Student: Which surface of the target, a DinI family protein from Pasteurellaceae, does this nanobody cover?

The target is: MMQQSIDLALLKPQSIKEPQFLKAIAIVEEKLKQEYPNAIVRVRQSPSMSGLSVFGFGKNGRKEIEFFLENLFNDSYLFDEY

The starting binder is: QVQLQESGGGLVQAGGSLRLSCAASGRTFSRLDIGWFRQAPGKEREFVTAIQAIRGFTNYADSVKGRFTISRDNAKNTAYLQMNSLKPEDTAVYYCAGRPSFEDIDSPEYAYWGQGTQVTVSS

In silico complex, binder last:
Amino acid sequence: MMQQSIDLALLKPQSIKEPQFLKAIAIVEEKLKQEYPNAIVRVRQSPSMSGLSVFGFGKNGRKEIEFFLENLFNDSYLFDEY
Amino acid sequence: QVQLQESGGGLVQAGGSLRLSCAASGRTFSRLDIGWFRQAPGKEREFVTAIQAIRGFTNYADSVKGRFTISRDNAKNTAYLQMNSLKPEDTAVYYCAGRPSFEDIDSPEYAYWGQGTQVTVSS
Repeated sequence: MMQQSIDLALLKPQSIKEPQFLKAIAIVEEKLKQEYPNAIVRVRQSPSMSGLSVFGFGKNGRKEIEFFLENLFNDSYLFDEY
Repeated sequence: QVQLQESGGGLVQAGGSLRLSCAASGRTFSRLDIGWFRQAPGKEREFVTAIQAIRGFTNYADSVKGRFTISRDNAKNTAYLQMNSLKPEDTAVYYCAGRPSFEDIDSPEYAYWGQGTQVTVSS
């Protein structure tokens, strides 16, 4: 059985200040770890473009992770100030 | 596969406005990040602006910030570039480019490109 992994790089939009963005992507990482507890999860800021690498989840796993992320990002409180 | 087609280019006097459109066919447009690039004769292609599929987040090159606005209409499979306060240095062929949301980290480039539309700003 191969180890499951999720590596997500996210480009900061200009509308969000860096401290707020770093807090938001830390929450994204925690929510991915909660949803996929057997996966090695890394979420980081990208200097240029967003990207997603998924390994070990089988035929439809990447697509399901993409849907999970879309829903998570569309939750407006994720980018609220703390 | 995705096919992109730009429209709306033309000749305009300095200070004028134009609105470019980027119509997409093929894959679901709502899952694409859309960017606008431009290339003047003898110069390298440069980034102008992009709008992400996620939350409609936008980024602008410093040279156009405050003058250009990118937007998208997923129901019409179209992205728009509103260009206001145009300057002669905005003269270029403008390209629409598309990238799947959450593309592999190892493939960070825009995969789909339109044919370009000429924008000419006269002084």

Tutor: It covers adjoining strands, loops and helices, mainly using CDR2 and CDR3. All structures and outcomes here are computed predictions, untested by experiment.

Student: Each trial alters the parent sequence, meaning the best design so far. What does Glu103Leu do? This CDR3 glutamate forms a backbone-to-backbone hydrogen bond with target Leu52.

Tutor: Computed binding goes down sharply, and the binder has no reliable placement. Leucine could make the same backbone bond, so that contact doesn't explain the loss.

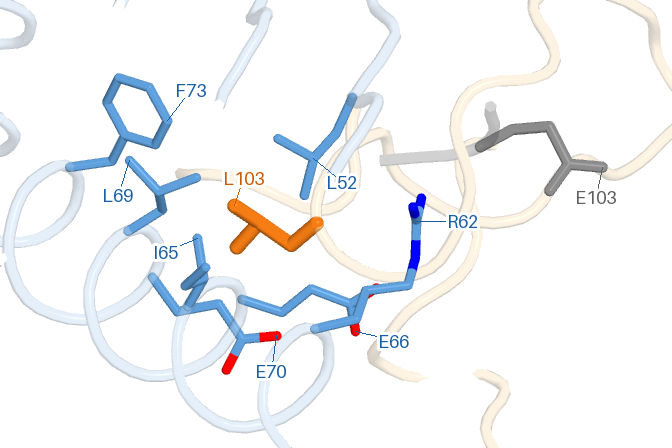
Glu103Leu is overlaid on the parent's pose near target Leu52 and Arg62, with the old side chain gray, the new orange and target residues blue. Dashes in these pictures mark polar contacts in a single prediction; a bond that most other predictions lack is treated as absent in the text.

Student: And Asp104Arg + Ile105Ala in CDR3? Asp104 grazes target Gly51, Leu52 and Arg62, while Ile105 rests against target Asp7, Gly51 and Leu52.

Tutor: The pair is predicted to impair binding. Arginine stays peripheral, and alanine reaches only Gly51. Lost packing may matter, but neither mutation is isolated.

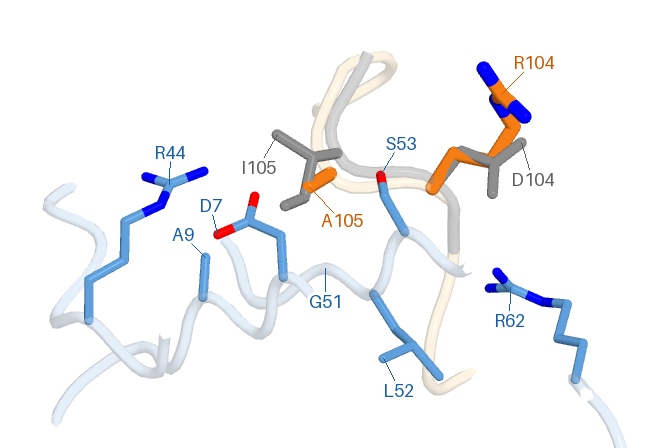
Asp104Arg + Ile105Ala is shown near target Asp7, Gly51, Leu52 and Arg62.

Student: In CDR2, Phe57 lies against target Pro13, Ile16 and Phe79. What about Phe57Trp?

Tutor: It gives a far better predicted binder and becomes the parent sequence. Tryptophan keeps those contacts and reaches target Phe21, while binder Gln52 gains a hydrogen bond to target Ser50. The larger ring probably fills this hydrophobic patch more completely.

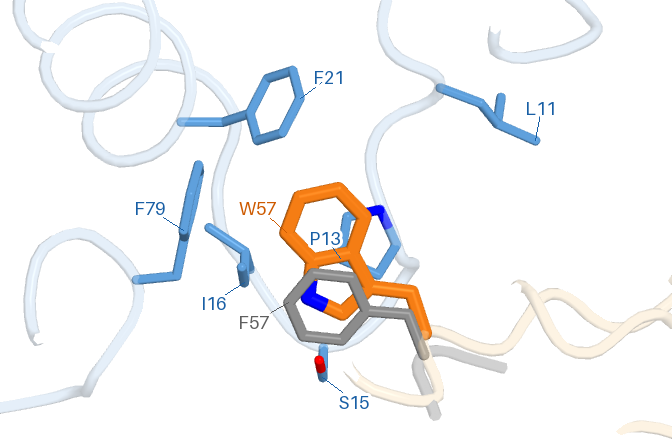
Phe57Trp appears beside target Pro13, Ile16, Phe21 and Phe79.

Student: How does Arg99Met fare? This CDR3 arginine touches target Met49 and hydrogen-bonds to the backbone of target Ser50.

Tutor: Computed binding goes down. Methionine still touches Met49, now joined by binder Pro108, but cannot donate the hydrogen bond, a likely cost. Binder Asp104 also loses a bond to target Ser53.

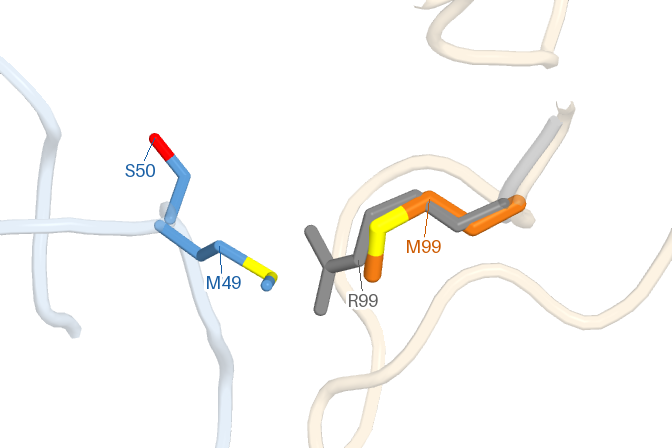
Arg99Met is drawn with target Met49 and Ser50.

Student: What about Phe102Trp + Asp104Gly? In CDR3, Phe102 contacts target Leu8, Leu52, Glu66, Leu69 and Phe73, and its backbone bonds to target Arg62. Asp104 has that Ser53 bond.

Tutor: This is a poorer predicted binder. Tryptophan keeps the same partners, but glycine loses the Ser53 bond and binder Ile105 leaves target Leu52. Added bulk or a looser loop could be responsible.

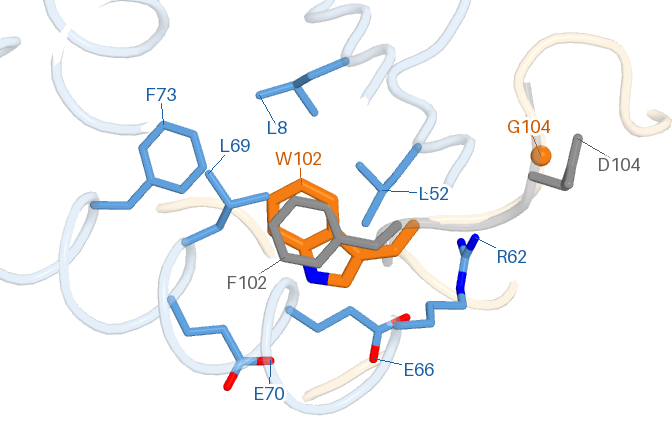
Phe102Trp + Asp104Gly is shown near target Leu8, Leu52, Arg62 and Phe73.

Student: Gln52 in CDR2 hydrogen-bonds to target Ser50 and the backbone of target Leu11. What happens with Gln52Glu?

Tutor: It is predicted to impair binding greatly. The Ser50 bond survives, but the Leu11 bond disappears, as do bonds from binder Thr58 and Asn59 to target Gln14 and Lys12. Glutamate lacks glutamine's amide hydrogens, which probably help secure this target loop.

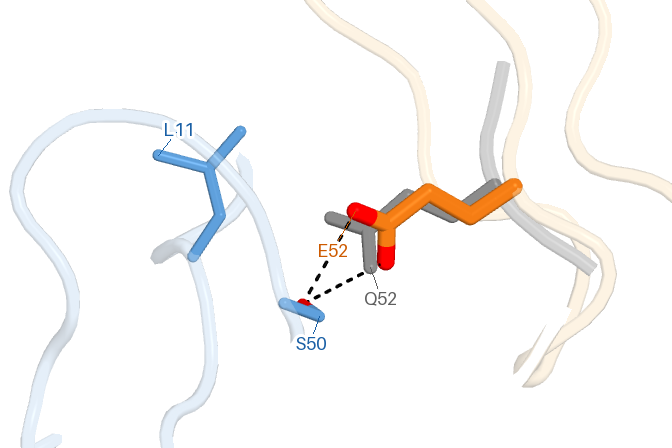
Gln52Glu appears with target Leu11 and Ser50.

Student: And Thr58Ser, where the CDR2 backbone bonds to the backbone of target Gln14?

Tutor: Computed binding is essentially unchanged, and the parent sequence keeps threonine. The bond persists with serine, suggesting that threonine's methyl group contributes little.

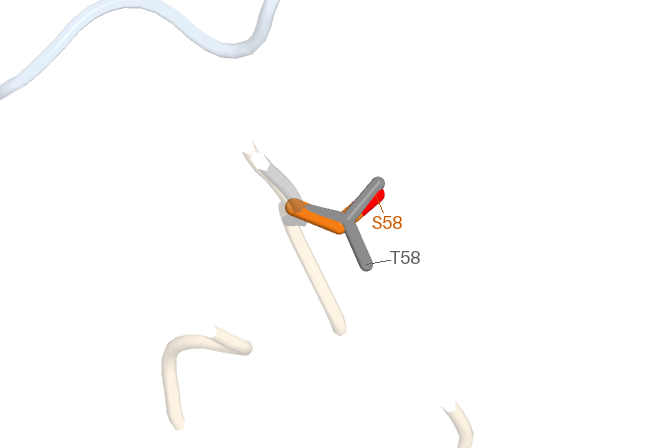
Thr58Ser is shown with no target residue close enough to draw.

Student: What of Gln52Leu + Glu109Val? Gln52 bonds to target Leu11 and Ser50, while Glu109 in CDR3 only brushes target Met49.

Tutor: Computed binding goes down steeply. Neither replacement holds a lasting contact, binder Thr58 and Asn59 lose their loop bonds, and binder Tyr110 leaves Met49. The resemblance to Gln52Glu points toward the missing amide, though valine may contribute.

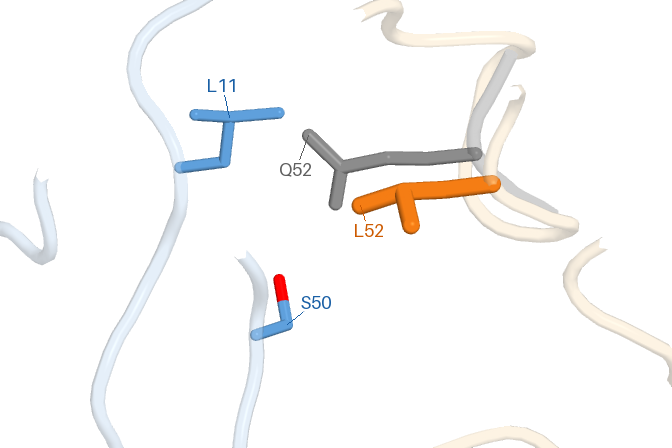
Gln52Leu is drawn beside target Leu11 and Ser50.

Student: What does Asp104Phe do alone, replacing the aspartate bonded to target Ser53?

Tutor: It makes a poorer predicted binder. The ring leans on target Arg62, which apparently doesn't make up for the lost hydrogen bond and negative charge.

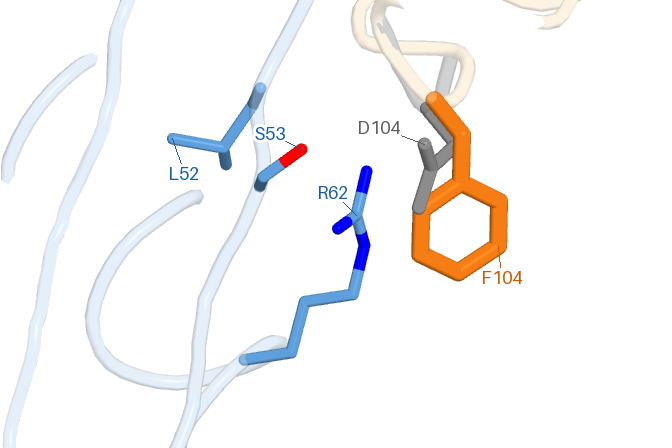
Asp104Phe appears near target Leu52, Ser53 and Arg62.

Student: How about Arg55Tyr + Asn59Thr in CDR2? Arg55 lies against target Phe73 and Phe79, bonds to Phe73's backbone and forms a salt bridge with target Asp80. Asn59 touches target Gln14 and bonds to target Lys12's backbone.

Tutor: Together they are predicted to impair binding severely, and no dependable complex emerges. Either mutation could remove a polar anchor.

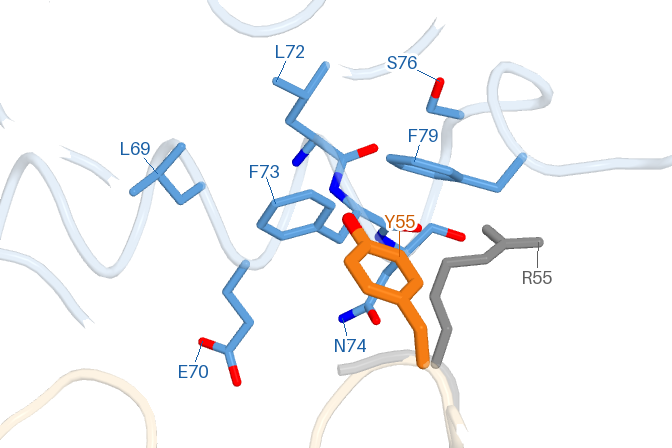
Arg55Tyr is overlaid on the parent's pose near target Phe73, Asn74 and Phe79.

Student: And Arg55Gly + Pro108Gly? Arg55 has those same partners, and Pro108 in CDR3 skims target Met49.

Tutor: The result is a much poorer predicted binder whose position on the target is uncertain. The glycines remove arginine's side chain and proline's rigidity, plausibly loosening both loops.

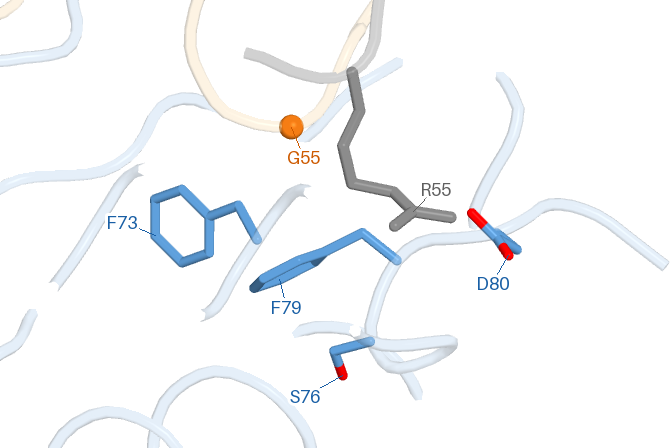
Arg55Gly is shown with target Phe73, Ser76, Phe79 and Asp80.

Student: What about Gln52Phe + Pro108Gly, changing the glutamine bonded to target Leu11 and Ser50 along with that peripheral proline?

Tutor: Computed binding goes down. Phenylalanine rests on Leu11 without either hydrogen bond, and glycine still skims target Met49. Binder Trp57 loses target Phe21, binder Thr58 loses its bond, and binder Asn59 switches its bond from target Lys12 to Gln14. Packing seems an incomplete substitute for the polar network.

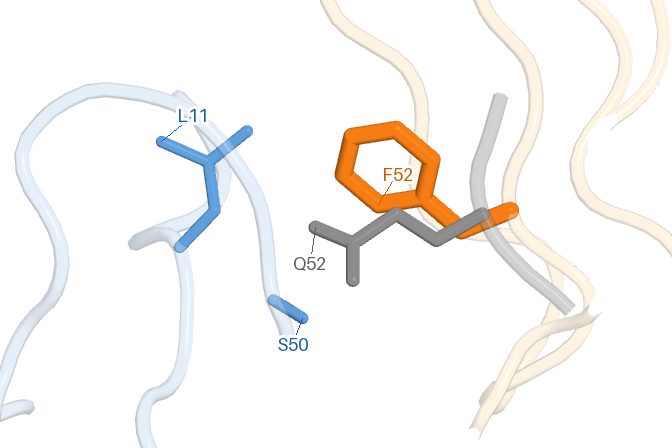
Gln52Phe appears beside target Leu11 and Ser50.

Student: How does Arg55Trp + Tyr110Phe fare? Arg55 engages target Phe73, Phe79 and Asp80, and Tyr110 in CDR3 contacts target Met49.

Tutor: It is a far poorer predicted binder. Both replacements keep their packing, and the Phe73 bond remains, but the Asp80 salt bridge goes. Binder Thr58 loses its bond, binder Asp104 trades target Ser53 for a salt bridge with target Arg62, and binder Asp33 gains Met49. Arginine's charge may matter, although the pair doesn't isolate it.

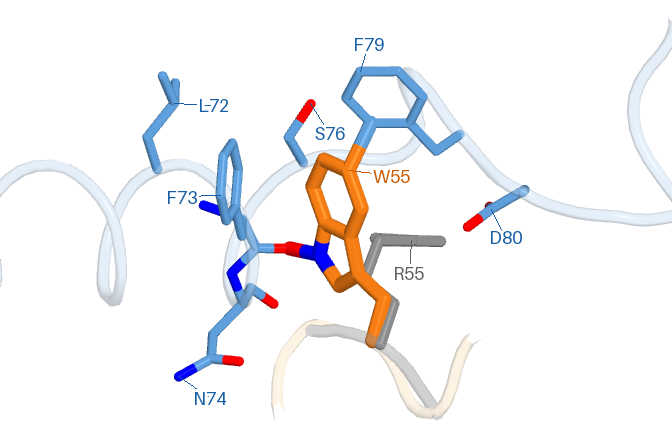
Arg55Trp is drawn near target Phe73, Phe79 and Asp80.

Student: And Arg55Thr + Trp57Leu? Alongside those Arg55 contacts, Trp57 covers target Pro13, Ile16, Phe21 and Phe79.

Tutor: Computed binding goes down heavily, with no trustworthy arrangement of the complex. Shortening both side chains probably uncovers the patch around Phe79.

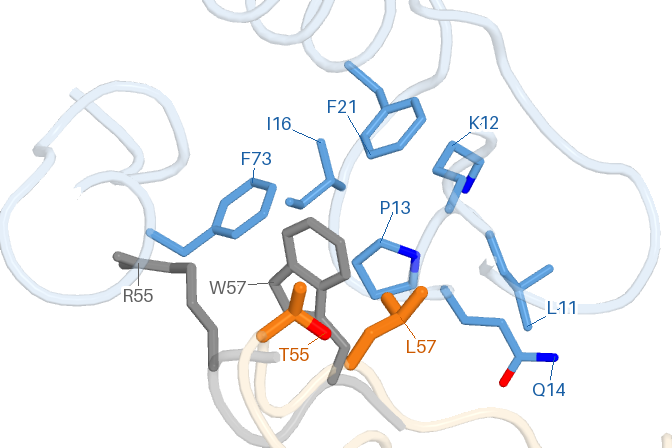
Arg55Thr + Trp57Leu is overlaid on the parent's pose near target Pro13, Ile16, Phe21 and Phe73.

Student: What about Phe102Leu + Ile105Met? Phe102 meets target Leu8, Leu52, Arg62, Glu66, Leu69 and Phe73, while Ile105 touches target Asp7, Ala9, Gly51 and Leu52.

Tutor: The pair is predicted to improve binding and joins the parent sequence. Leucine keeps the backbone bond to Arg62 but now sits against target Ser50 and Gly51, while methionine touches only Gly51. The contacts don't explain the gain, and neither mutation can take sole credit.

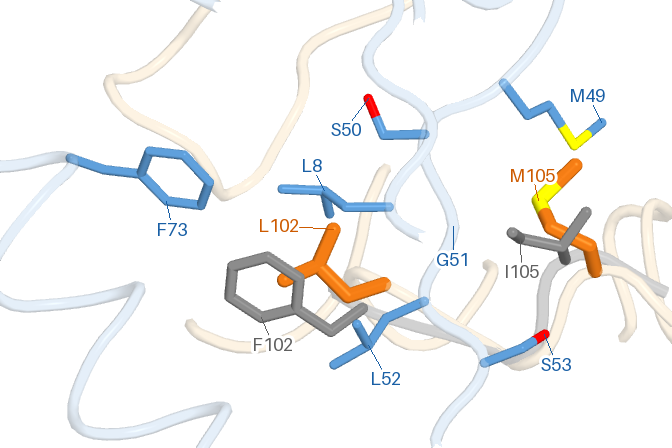
Phe102Leu + Ile105Met is shown near target Ser50, Gly51 and Leu52.

Student: What happens with Thr58Tyr + Leu102His? Thr58 bonds to target Gln14 through its backbone, and Leu102 has the contacts just described.

Tutor: Computed binding goes down sharply, and the binder cannot be placed reliably. Tyrosine's bulk or histidine's polarity might disturb the fit.

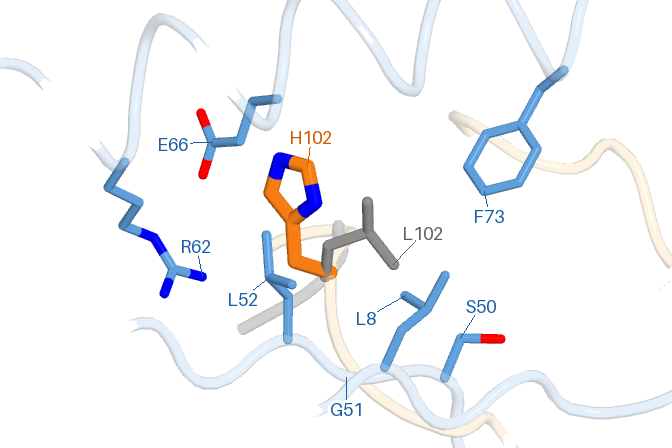
Leu102His is overlaid on the parent's pose near target Ser50, Gly51 and Arg62.

Student: Which design is best overall?

Tutor: The one carrying Phe57Trp + Phe102Leu + Ile105Met, a far better predicted binder than the start. Its sequence is: QVQLQESGGGLVQAGGSLRLSCAASGRTFSRLDIGWFRQAPGKEREFVTAIQAIRGWTNYADSVKGRFTISRDNAKNTAYLQMNSLKPEDTAVYYCAGRPSLEDMDSPEYAYWGQGTQVTVSS

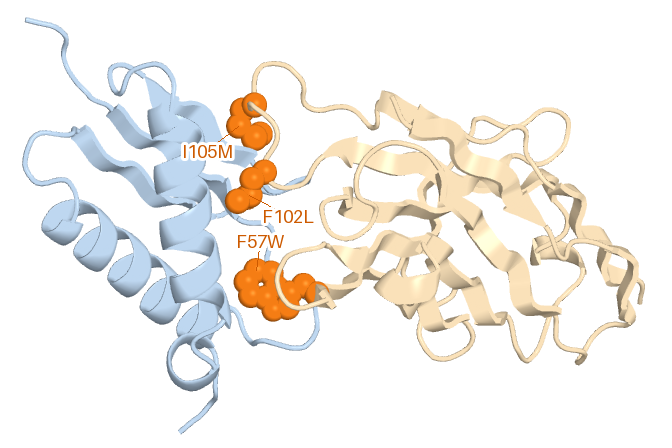
The final complex shows the target in pale blue and the binder in pale orange, with the Phe57Trp + Phe102Leu + Ile105Met side chains as orange spheres.

Student: So what does this target want from a binder?

Tutor: In CDR2, the predictions favor tryptophan at 57 for the hydrophobic patch and glutamine's amide at 52 for target Leu11 and Ser50. They also favor arginine at 55 against target Phe73 and Phe79, though that evidence comes only from paired mutations. Position 58 bonds through its backbone and accepts threonine or serine.

In CDR3, they favor Arg99 and Asp104 for hydrogen bonds to target Ser50 and Ser53, retaining Glu103, and the nonpolar pair Leu102 and Met105 by target Gly51. They argue against swapping the polar anchors for hydrophobic side chains or placing a negative charge at binder position 52.